Researcher: The surface in question is a mostly helical, largely hydrophobic patch near the C-terminal end of a BTB domain-containing protein from Aspergillus. A three-helix minibinder of 64 residues covers it.

Target sequence: MDSEFSKCLSSPLFTFVVGQERKEITVHSRPLANLSSPLNNLMNGKMQEANRRQADWSGVEEMTFVLLCEYAYTRDYTPPLCSKREIPQPPAETEDNIGKAEQASDQASNAATDAATEQETAAVSDAPAEPETPTEPEIVDELKAEATPEAEQSSTHFSGHTLPYREKSIWTQHLQDKFKTLSVQYTNSHNCALSARKDVFAPKGNSHPWEDFTPVFLGHAKLYILADKYCILPLADLVLYKLETTLAKFNLCEENISDVIELIRFSYQWTRPNDALRLLITTYVVSVLGQIGENTEFQELLMDGGFFVLDLWQMMWC

Starting binder: MSKAEIFSEQFKKLYKEDPNLKKLFEMYSRDNISDFSPEEKEEFAKLQKEFSELFLSAFLDFLR

Predicted starting complex, target first:
Amino acid sequence: MDSEFSKCLSSPLFTFVVGQERKEITVHSRPLANLSSPLNNLMNGKMQEANRRQADWSGVEEMTFVLLCEYAYTRDYTPPLCSKREIPQPPAETEDNIGKAEQASDQASNAATDAATEQETAAVSDAPAEPETPTEPEIVDELKAEATPEAEQSSTHFSGHTLPYREKSIWTQHLQDKFKTLSVQYTNSHNCALSARKDVFAPKGNSHPWEDFTPVFLGHAKLYILADKYCILPLADLVLYKLETTLAKFNLCEENISDVIELIRFSYQWTRPNDALRLLITTYVVSVLGQIGENTEFQELLMDGGFFVLDLWQMMWC
Amino acid sequence: MSKAEIFSEQFKKLYKEDPNLKKLFEMYSRDNISDFSPEEKEEFAKLQKEFSELFLSAFLDFLR
């Protein structure tokens, strides 16, 4: 009797050429081929790729492919990492605010370059500044957590200013409850096996406004699109669960609304009507309408129209 | 009644009374959107654009 792991180790190798840099990544074929019939046909069928033991996946980013492989070998995957954006600093002077200083939205511009000019003369950042002074004020109590600064990153703190929810009514509570209901559904579907290995694979929310979650959201969404294309339904469902959990833990602030908007735009570009990713996104968006509704970029998204606005209206109306 | 509830009721009323809005969502509910004729695609796109403008206008009034 041979274990599945032993069969994977003995399976023939196969090489994927991925990304714009055309990096070659060679893997055992069985872990991927077992994920779906389309992948099995690609790697073991009569196609040219199977004979050459190679597939041209230059349209698939290396990171997305690595996540697929992680799932193939472990049946889970590590959430993508956030990056850093540049945000104007509060009173305490910036410590290491250099050229990327205002890449508070990198898309905002690469003025960073030019700002770069001053960047490297910066200077003397005070390395031991363990973060700014901890407590300068004591914020209310938000917590009993007490004034400990940042409470030591106690598990629920967000260091920025979350957007307030402007209209609180029975109806807007109903919209928020739709997302809670969806969250419960996903949790119930993924409860036991995932929780046993949670530290490495657990989706996390943001703790600071300078954490740019666009790569987190798009890393998940790109994996969802790849899984859907190759009919890897359990992976597509796992991705929706991790993305939902990330959204549920996401602290909205002025600096990061664009991260959500990028997720919406990408998802609607690459899915068809009635896709489960669209349902997740519209259910989330209606739950946060009171926080993001006045944002200009969101209003521009509404003006662009398309299926998103139709789905949003349908979710709100019902 | 909150502003949000008023906004929701205004849109329900528009859906019942506006034939263009009703047509738009009837077309959106079809299983065969990808098979629309060129005339249907043009009409659908026109109705989508008109709806986006109406929705944004009503949404901005709600925020006020």

Modeller: Every structure and binding outcome here comes from prediction, with nothing measured. Residues numbered up to 64 are the binder's, and all higher numbers are the target's.

Researcher: Take a mutant with Glu5Met, Phe25Tyr and Phe51Tyr. Glu5 in helix 1 grazes Ile170 and Trp171. Phe25 in helix 2 and Phe51 in helix 3 both rest on Leu310 and Trp313. What happens?

Modeller: Predicted affinity decreases sharply, and no reliable pose emerges. Burying new hydroxyls against hydrophobic side chains may be costly, but the edits cannot be separated.

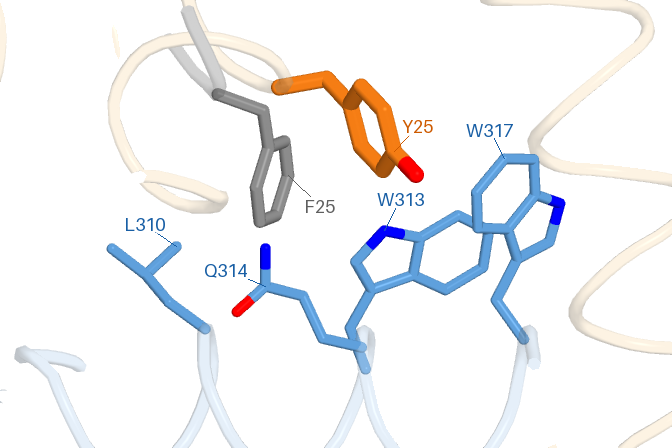
Phe25Tyr near Leu310, Trp313 and Gln314, overlaid on the earlier pose, with the old side chain gray, the new one orange and target residues blue. Only one of the repeated predictions is pictured each time, with dashes for its possible hydrogen bonds; the text goes by what most predictions agree on, which may be fewer bonds.

Researcher: What about Phe25Val alone, replacing the ring that lies against Leu310, Trp313 and Gln314?

Modeller: It is less likely to bind than the starting design, by the model, and its placement is uncertain. Valine is probably too short to cover that patch.

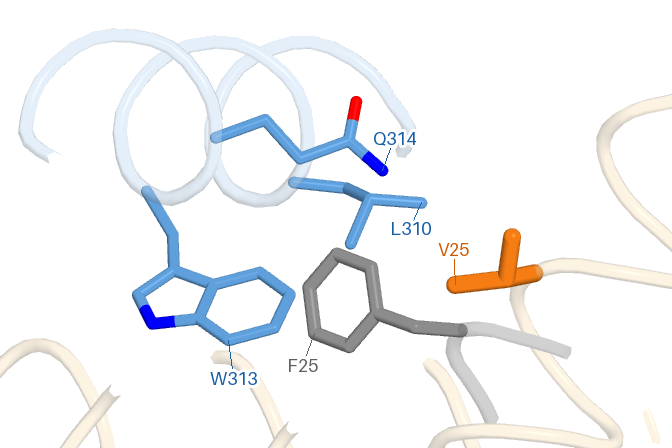
Phe25Val with Leu310, Trp313 and Gln314.

Researcher: How do Gln48Thr, Phe55Tyr and Arg64Ser fare? In helix 3, Gln48 touches Phe307, and Phe55 sits among Leu302, Val309, Leu312 and Met316. The terminal Arg64 has no stable contact.

Modeller: The modelled interaction gets stronger, making this the best design so far. Thr48 nestles against Gly305, Gly306 and Leu310 and hydrogen-bonds to the Gly306 backbone. Tyr55 has no steady partner in this pose, and Ser64 brushes Arg166 and Glu294. A short polar side chain plausibly suits the exposed backbone of that glycine loop, though no edit is isolated.

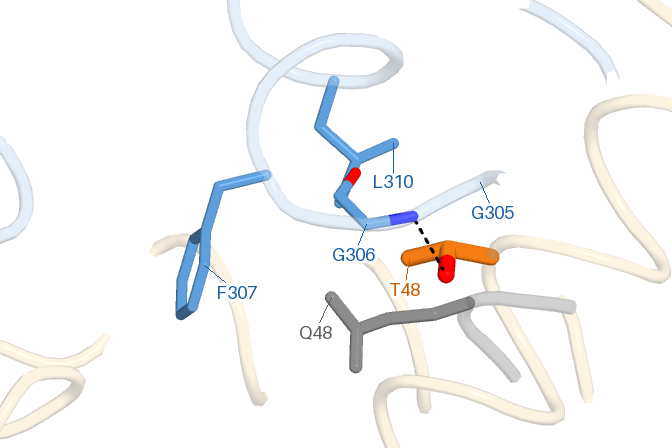
Gln48Thr with Gly305, Gly306, Phe307 and Leu310.

Researcher: On that background, consider Lys3Asn, Phe36Ile and Phe51Ile. Lys3 in helix 1 has no lasting contact, the loop residue Phe36 skims Phe307, and Phe51 covers Val309, Leu310 and Trp313.

Modeller: This mutant is far inferior by the score and has no dependable pose. I suspect the loss of the ring at 51, since it has the most extensive contact, but the other edits may contribute.

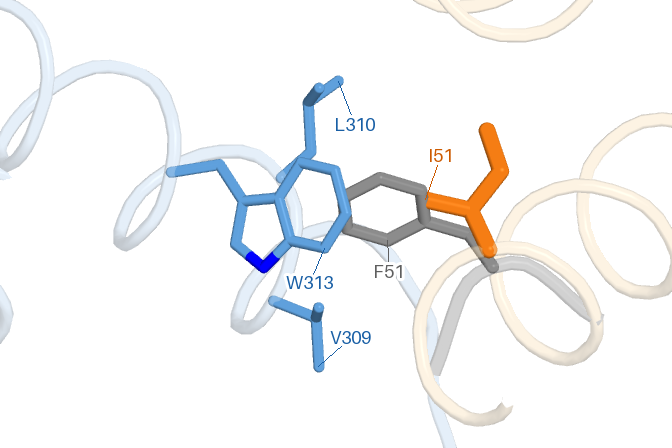
Phe51Ile with Val309, Leu310 and Trp313.

Researcher: And Asn32Leu with Phe62Leu? Asn32 in helix 2 has no regular partner, while Phe62 in helix 3 leans on Trp171.

Modeller: Predicted affinity increases, and both edits are kept. Neither leucine makes a steady target contact here, so the contacts do not explain the gain.

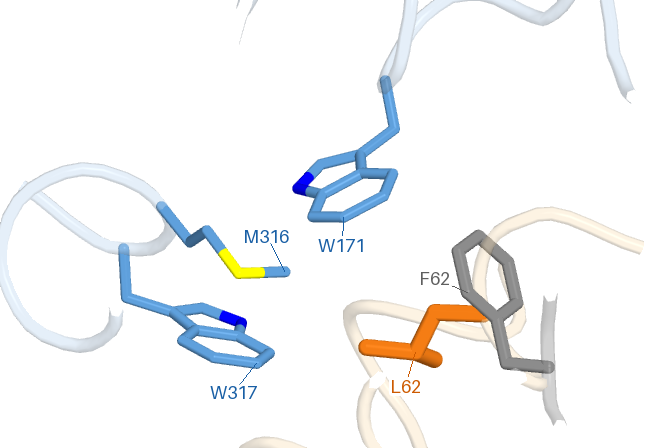
Phe62Leu with Trp171, Met316 and Trp317.

Researcher: Suppose we combine Phe7Leu, Phe59Val and Leu63Asp. Phe7 in helix 1 meets Trp313 and Trp317. In helix 3, Phe59 meets Met316 and Trp317, and Leu63 meets Trp171 and Leu289.

Modeller: The mutant is much less likely to bind, by the model, which cannot place it confidently. Aspartate puts a charge among hydrophobic neighbours, a plausible cause, although two rings disappear at the same time.

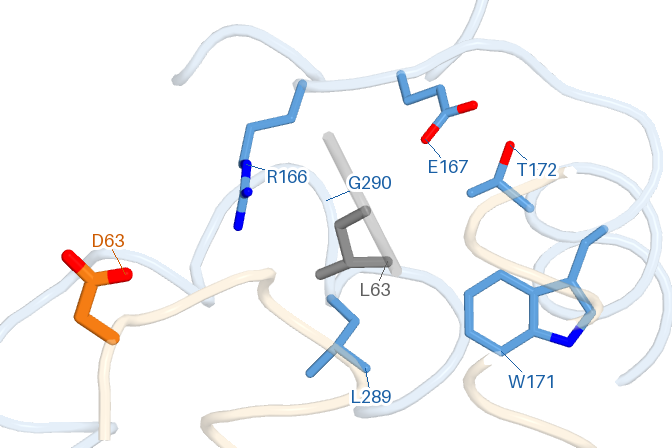
Leu63Asp near Glu167, Trp171 and Leu289, overlaid on the earlier pose.

Researcher: What of Phe44Pro and Tyr55Leu, both in helix 3? Phe44 lies over Gly306, Phe307 and Leu310, and Tyr55 now touches Trp313.

Modeller: The modelled interaction gets much weaker, with no trustworthy pose. Proline may distort the helix, and both edits remove aromatic surface, so either could be responsible.

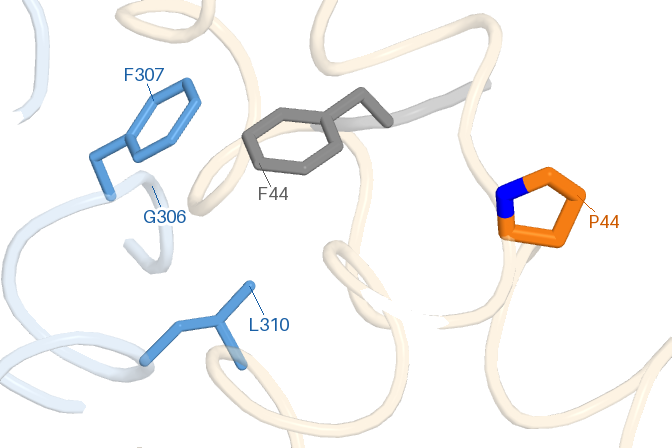
Phe44Pro near Gly306, Phe307 and Leu310, overlaid on the earlier pose.

Researcher: How does Phe59Leu do by itself, changing the ring beside Met316 and Trp317?

Modeller: It is superior by the score and becomes the best design so far. Leu59 settles against Leu289. Tyr55 gains Leu302 as Leu56 loses it, and Tyr28 gains a hydrogen bond to Gln314. The smaller, still hydrophobic side chain may let the binder seat itself more comfortably.

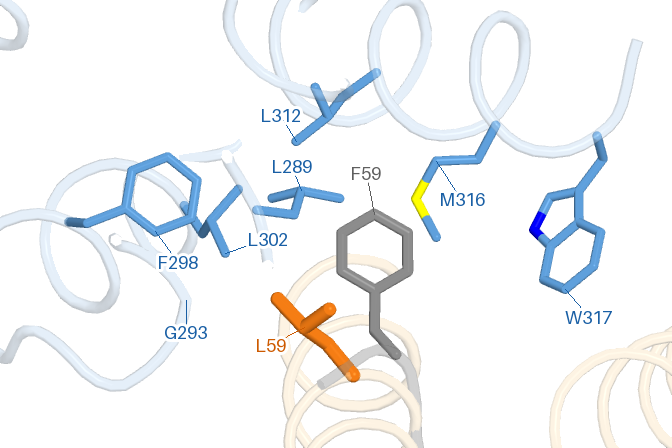
Phe59Leu with Leu289, Gly293, Met316 and Trp317.

Researcher: In helix 2, take Phe25Trp, Ser29Tyr and Asp31Gly. Phe25 rests on Leu310 and Trp313, Ser29 has no consistent contact, and Asp31 just reaches Asn274.

Modeller: This mutant is more likely to bind, by the model, and all three edits carry forward. Trp25 keeps the same partners, Tyr29 hydrogen-bonds to Gln314 while Tyr28 lets go of it, and Gly31 grazes Pro273 and Phe307. Leu32 also reaches Asn274. The broader ring at 25 and longer reach at 29 may both help, but the credit belongs to the set.

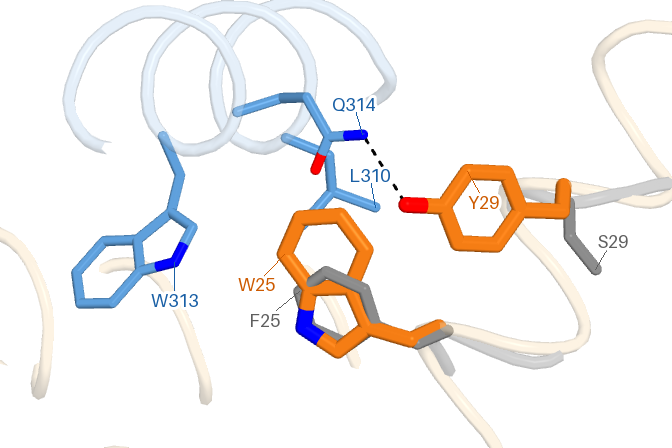
Phe25Trp and Ser29Tyr with Leu310, Trp313 and Gln314.

Researcher: What follows from Phe7Val, Phe11Met and Tyr28Gln? In helix 1, Phe7 contacts Trp313 and Trp317, and Phe11 contacts Trp313. Tyr28 in helix 2 lies on Phe307 and Leu310 and hydrogen-bonds to Asp311.

Modeller: Predicted affinity decreases steeply. Val7 has no firm contact, and Met11 touches both tryptophans. Gln28 keeps the Asp311 bond and touches Pro273 and Phe307, but leaves Leu310. Tyr29 loses its Gln314 bond, and Ala4 loses Trp171 and Trp317. Removing three rings together may cost too much packing.

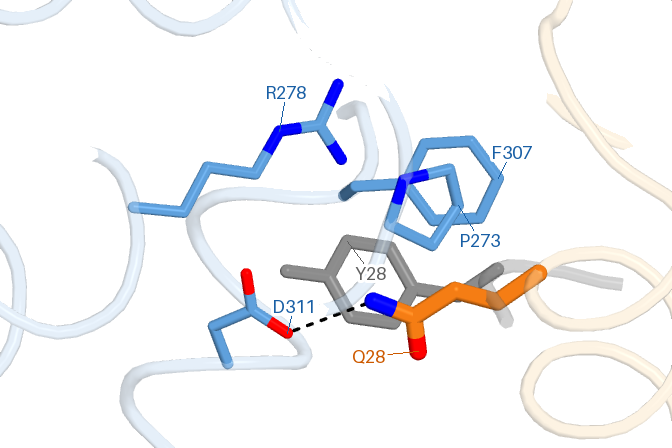
Tyr28Gln with Pro273, Phe307 and Asp311, the old binder overlaid on the new pose.

Researcher: And Ser52Asn? This helix 3 serine touches Met303 and hydrogen-bonds to the Leu302 backbone.

Modeller: The modelled interaction gets weaker. Asn52 retains both contacts and adds Val309, but Phe51 loses Val309 and Lys49 loses Asp304. The larger side chain may crowd a tight spot and displace its neighbours.

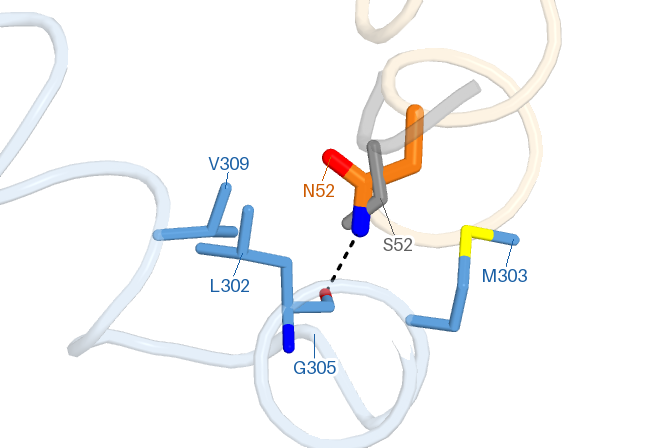
Ser52Asn with Leu302, Met303, Gly305 and Val309.

Researcher: What does Tyr55Glu do? In the best design so far, Tyr55 sits among Val309, Leu312, Trp313 and Met316.

Modeller: It is far less likely to bind, by the model, and no convincing pose remains. Glutamate probably pays heavily for shedding water in a hydrophobic pocket with no countercharge.

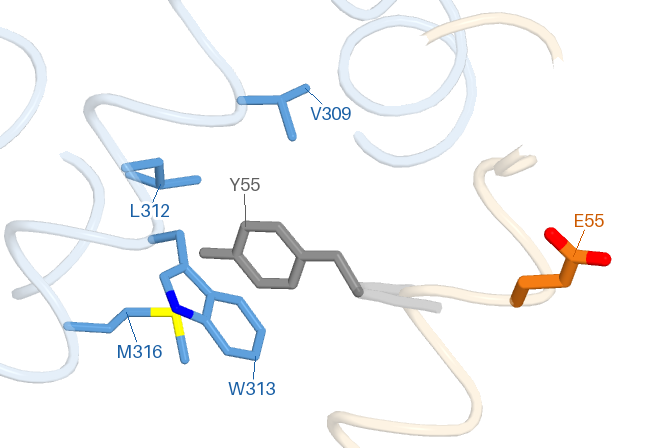
Tyr55Glu near Val309, Leu312, Trp313 and Met316, overlaid on the earlier pose.

Researcher: Consider Leu24Gln, Lys49Val and Ser52Trp. Leu24 in helix 2 touches Leu310, Lys49 in helix 3 lies against Asp304, and Ser52 bonds to the Leu302 backbone.

Modeller: By the score it is greatly inferior, and its pose is unresolved. Tryptophan at 52 would fit the crowding suggested by asparagine, but losing a hydrophobic contact at 24 or a positive charge near Asp304 could matter too.

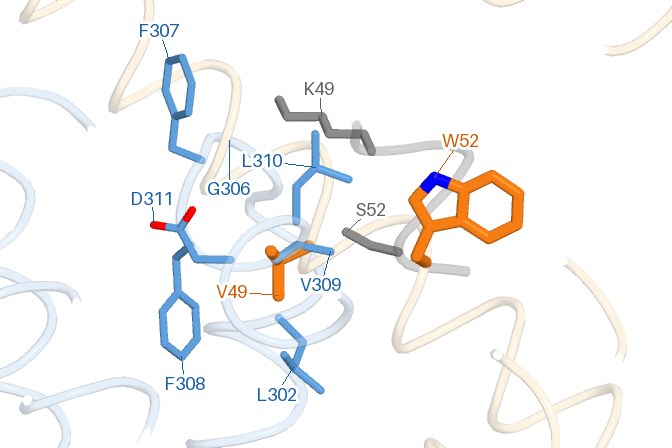
Ser52Trp and Lys49Val near Leu302, Gly306 and Val309, overlaid on the earlier pose.

Researcher: How about Phe44Ser alone, at the ring covering Gly306, Phe307 and Leu310?

Modeller: Predicted affinity decreases. Ser44 only skims Phe307, and both Leu24 and Tyr28 lose Leu310. The ring seems to hold a hydrophobic cluster together, a role that neither serine nor proline is likely to fill.

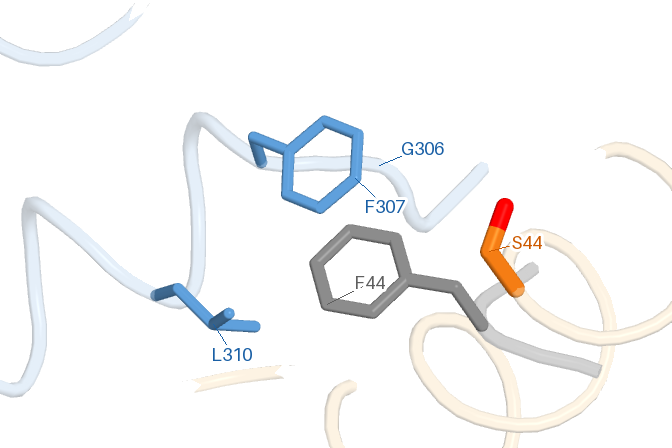
Phe44Ser with Gly306, Phe307 and Leu310.

Researcher: What about Leu24Phe with Tyr55Phe? Leu24 rests on Leu310, and Tyr55 occupies the pocket between Val309 and Met316.

Modeller: The pair is inferior by the score. Phe24 still touches Leu310, Phe55 keeps the tyrosine's partners and adds Leu302, and Leu62 loses Trp317. These contacts offer no clear explanation, and the extra bulk at 24 could matter as much as the missing hydroxyl.

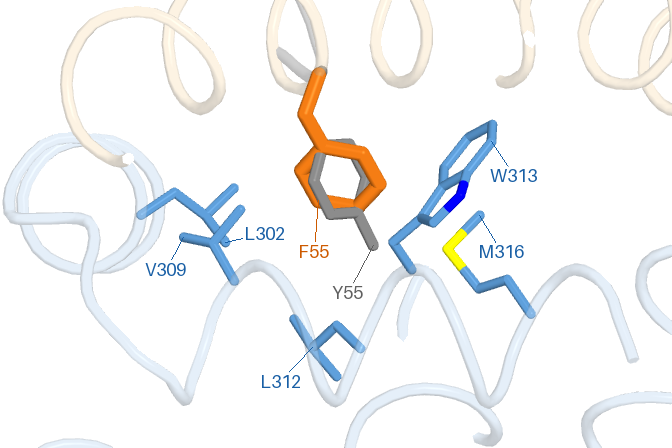
Tyr55Phe with Leu302, Val309, Leu312, Trp313 and Met316.

Researcher: And Phe7Val on its own, replacing the ring against Trp313 and Trp317?

Modeller: The modelled interaction gets stronger, so this is now the best design so far. Val7 keeps Trp317, Ala58 reaches Trp313, and Trp25 and Tyr28 gain Gln314, while Leu60 loses Glu294. Less bulk may let the helices settle around Trp313. The earlier loss with this edit therefore probably involves Phe11Met, Tyr28Gln or their combination with it.

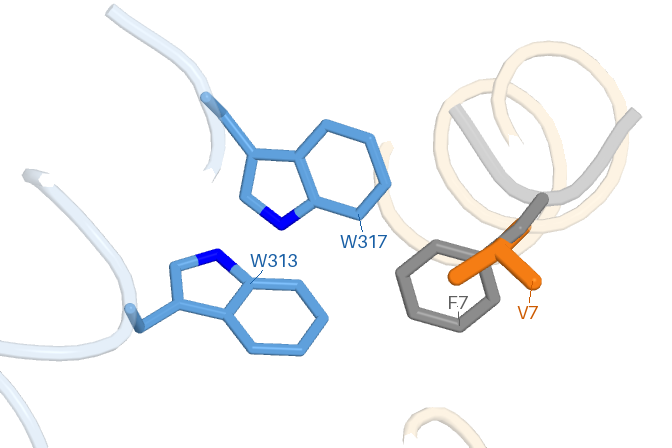
Phe7Val with Trp313 and Trp317.

Researcher: Along helix 3, take Lys49Glu, Glu53Met and Tyr55Lys. Lys49 touches Asp304, Glu53 touches Met303, and Tyr55 fills its hydrophobic pocket.

Modeller: Predicted affinity decreases greatly, and the model finds no secure pose. Lysine at 55 would bury a charge, as glutamate would, and Glu49 may repel Asp304. Their separate effects are unknown.

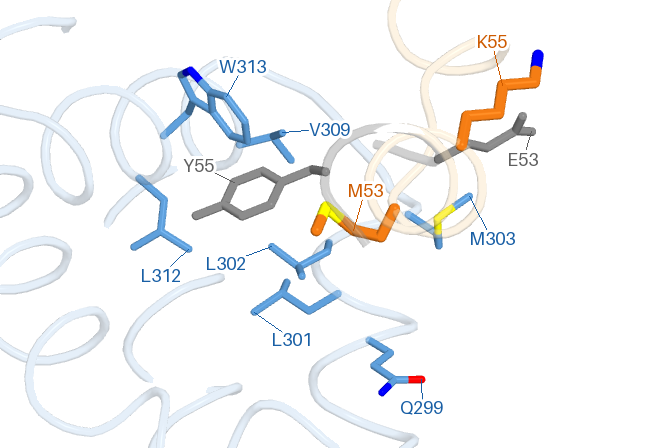
Tyr55Lys and Glu53Met near Met303, Val309, Leu312 and Trp313, overlaid on the earlier pose.

Researcher: Which design comes out best overall?

Modeller: The one carrying Phe7Val, Phe25Trp, Ser29Tyr, Asp31Gly, Asn32Leu, Gln48Thr, Phe55Tyr, Phe59Leu, Phe62Leu and Arg64Ser. It is far more likely to bind than the start, by the model, and its interface is confidently predicted.

Final binder: MSKAEIVSEQFKKLYKEDPNLKKLWEMYYRGLISDFSPEEKEEFAKLTKEFSELYLSALLDLLS

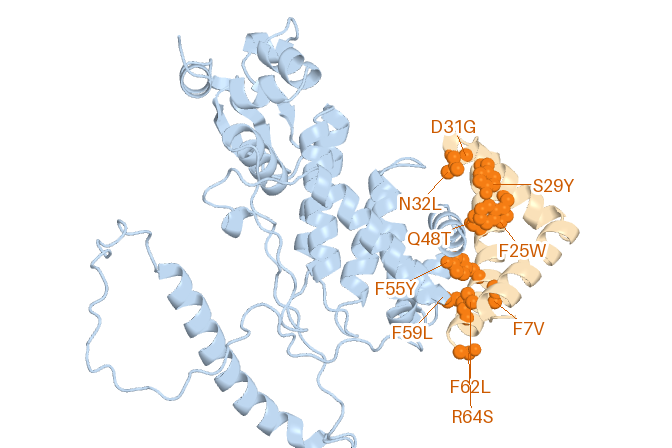
The whole final complex, with the target pale blue, the binder pale orange and side chains that differ from the start as orange spheres.

Researcher: So what does this target want from a binder?

Modeller: The predictions favor aromatic cover over the target's stretch from Phe307 to Met316, supplied by the binder's Trp25, Tyr28, Phe44, Phe51 and Tyr55. The evidence is most direct at 25, 44 and 55, where single edits are unfavorable. Moderate hydrophobic side chains do better than phenylalanine at 7, beside Trp317, and at 59, beside Leu289.

Small polar residues at 48 and 52 bond to the backbone of Gly306 and Leu302. Tyr28 bonds to Asp311, Tyr29 bonds to Gln314, and Asp35 forms a salt bridge with Arg272, though none of these bonds is assessed in isolation.

The predictions argue against charge at 55, small side chains at 25 or 44, and extra bulk at 52. Less certainly, because those edits come in groups, they also disfavor charge at 63, proline in helix 3 and replacing Phe51.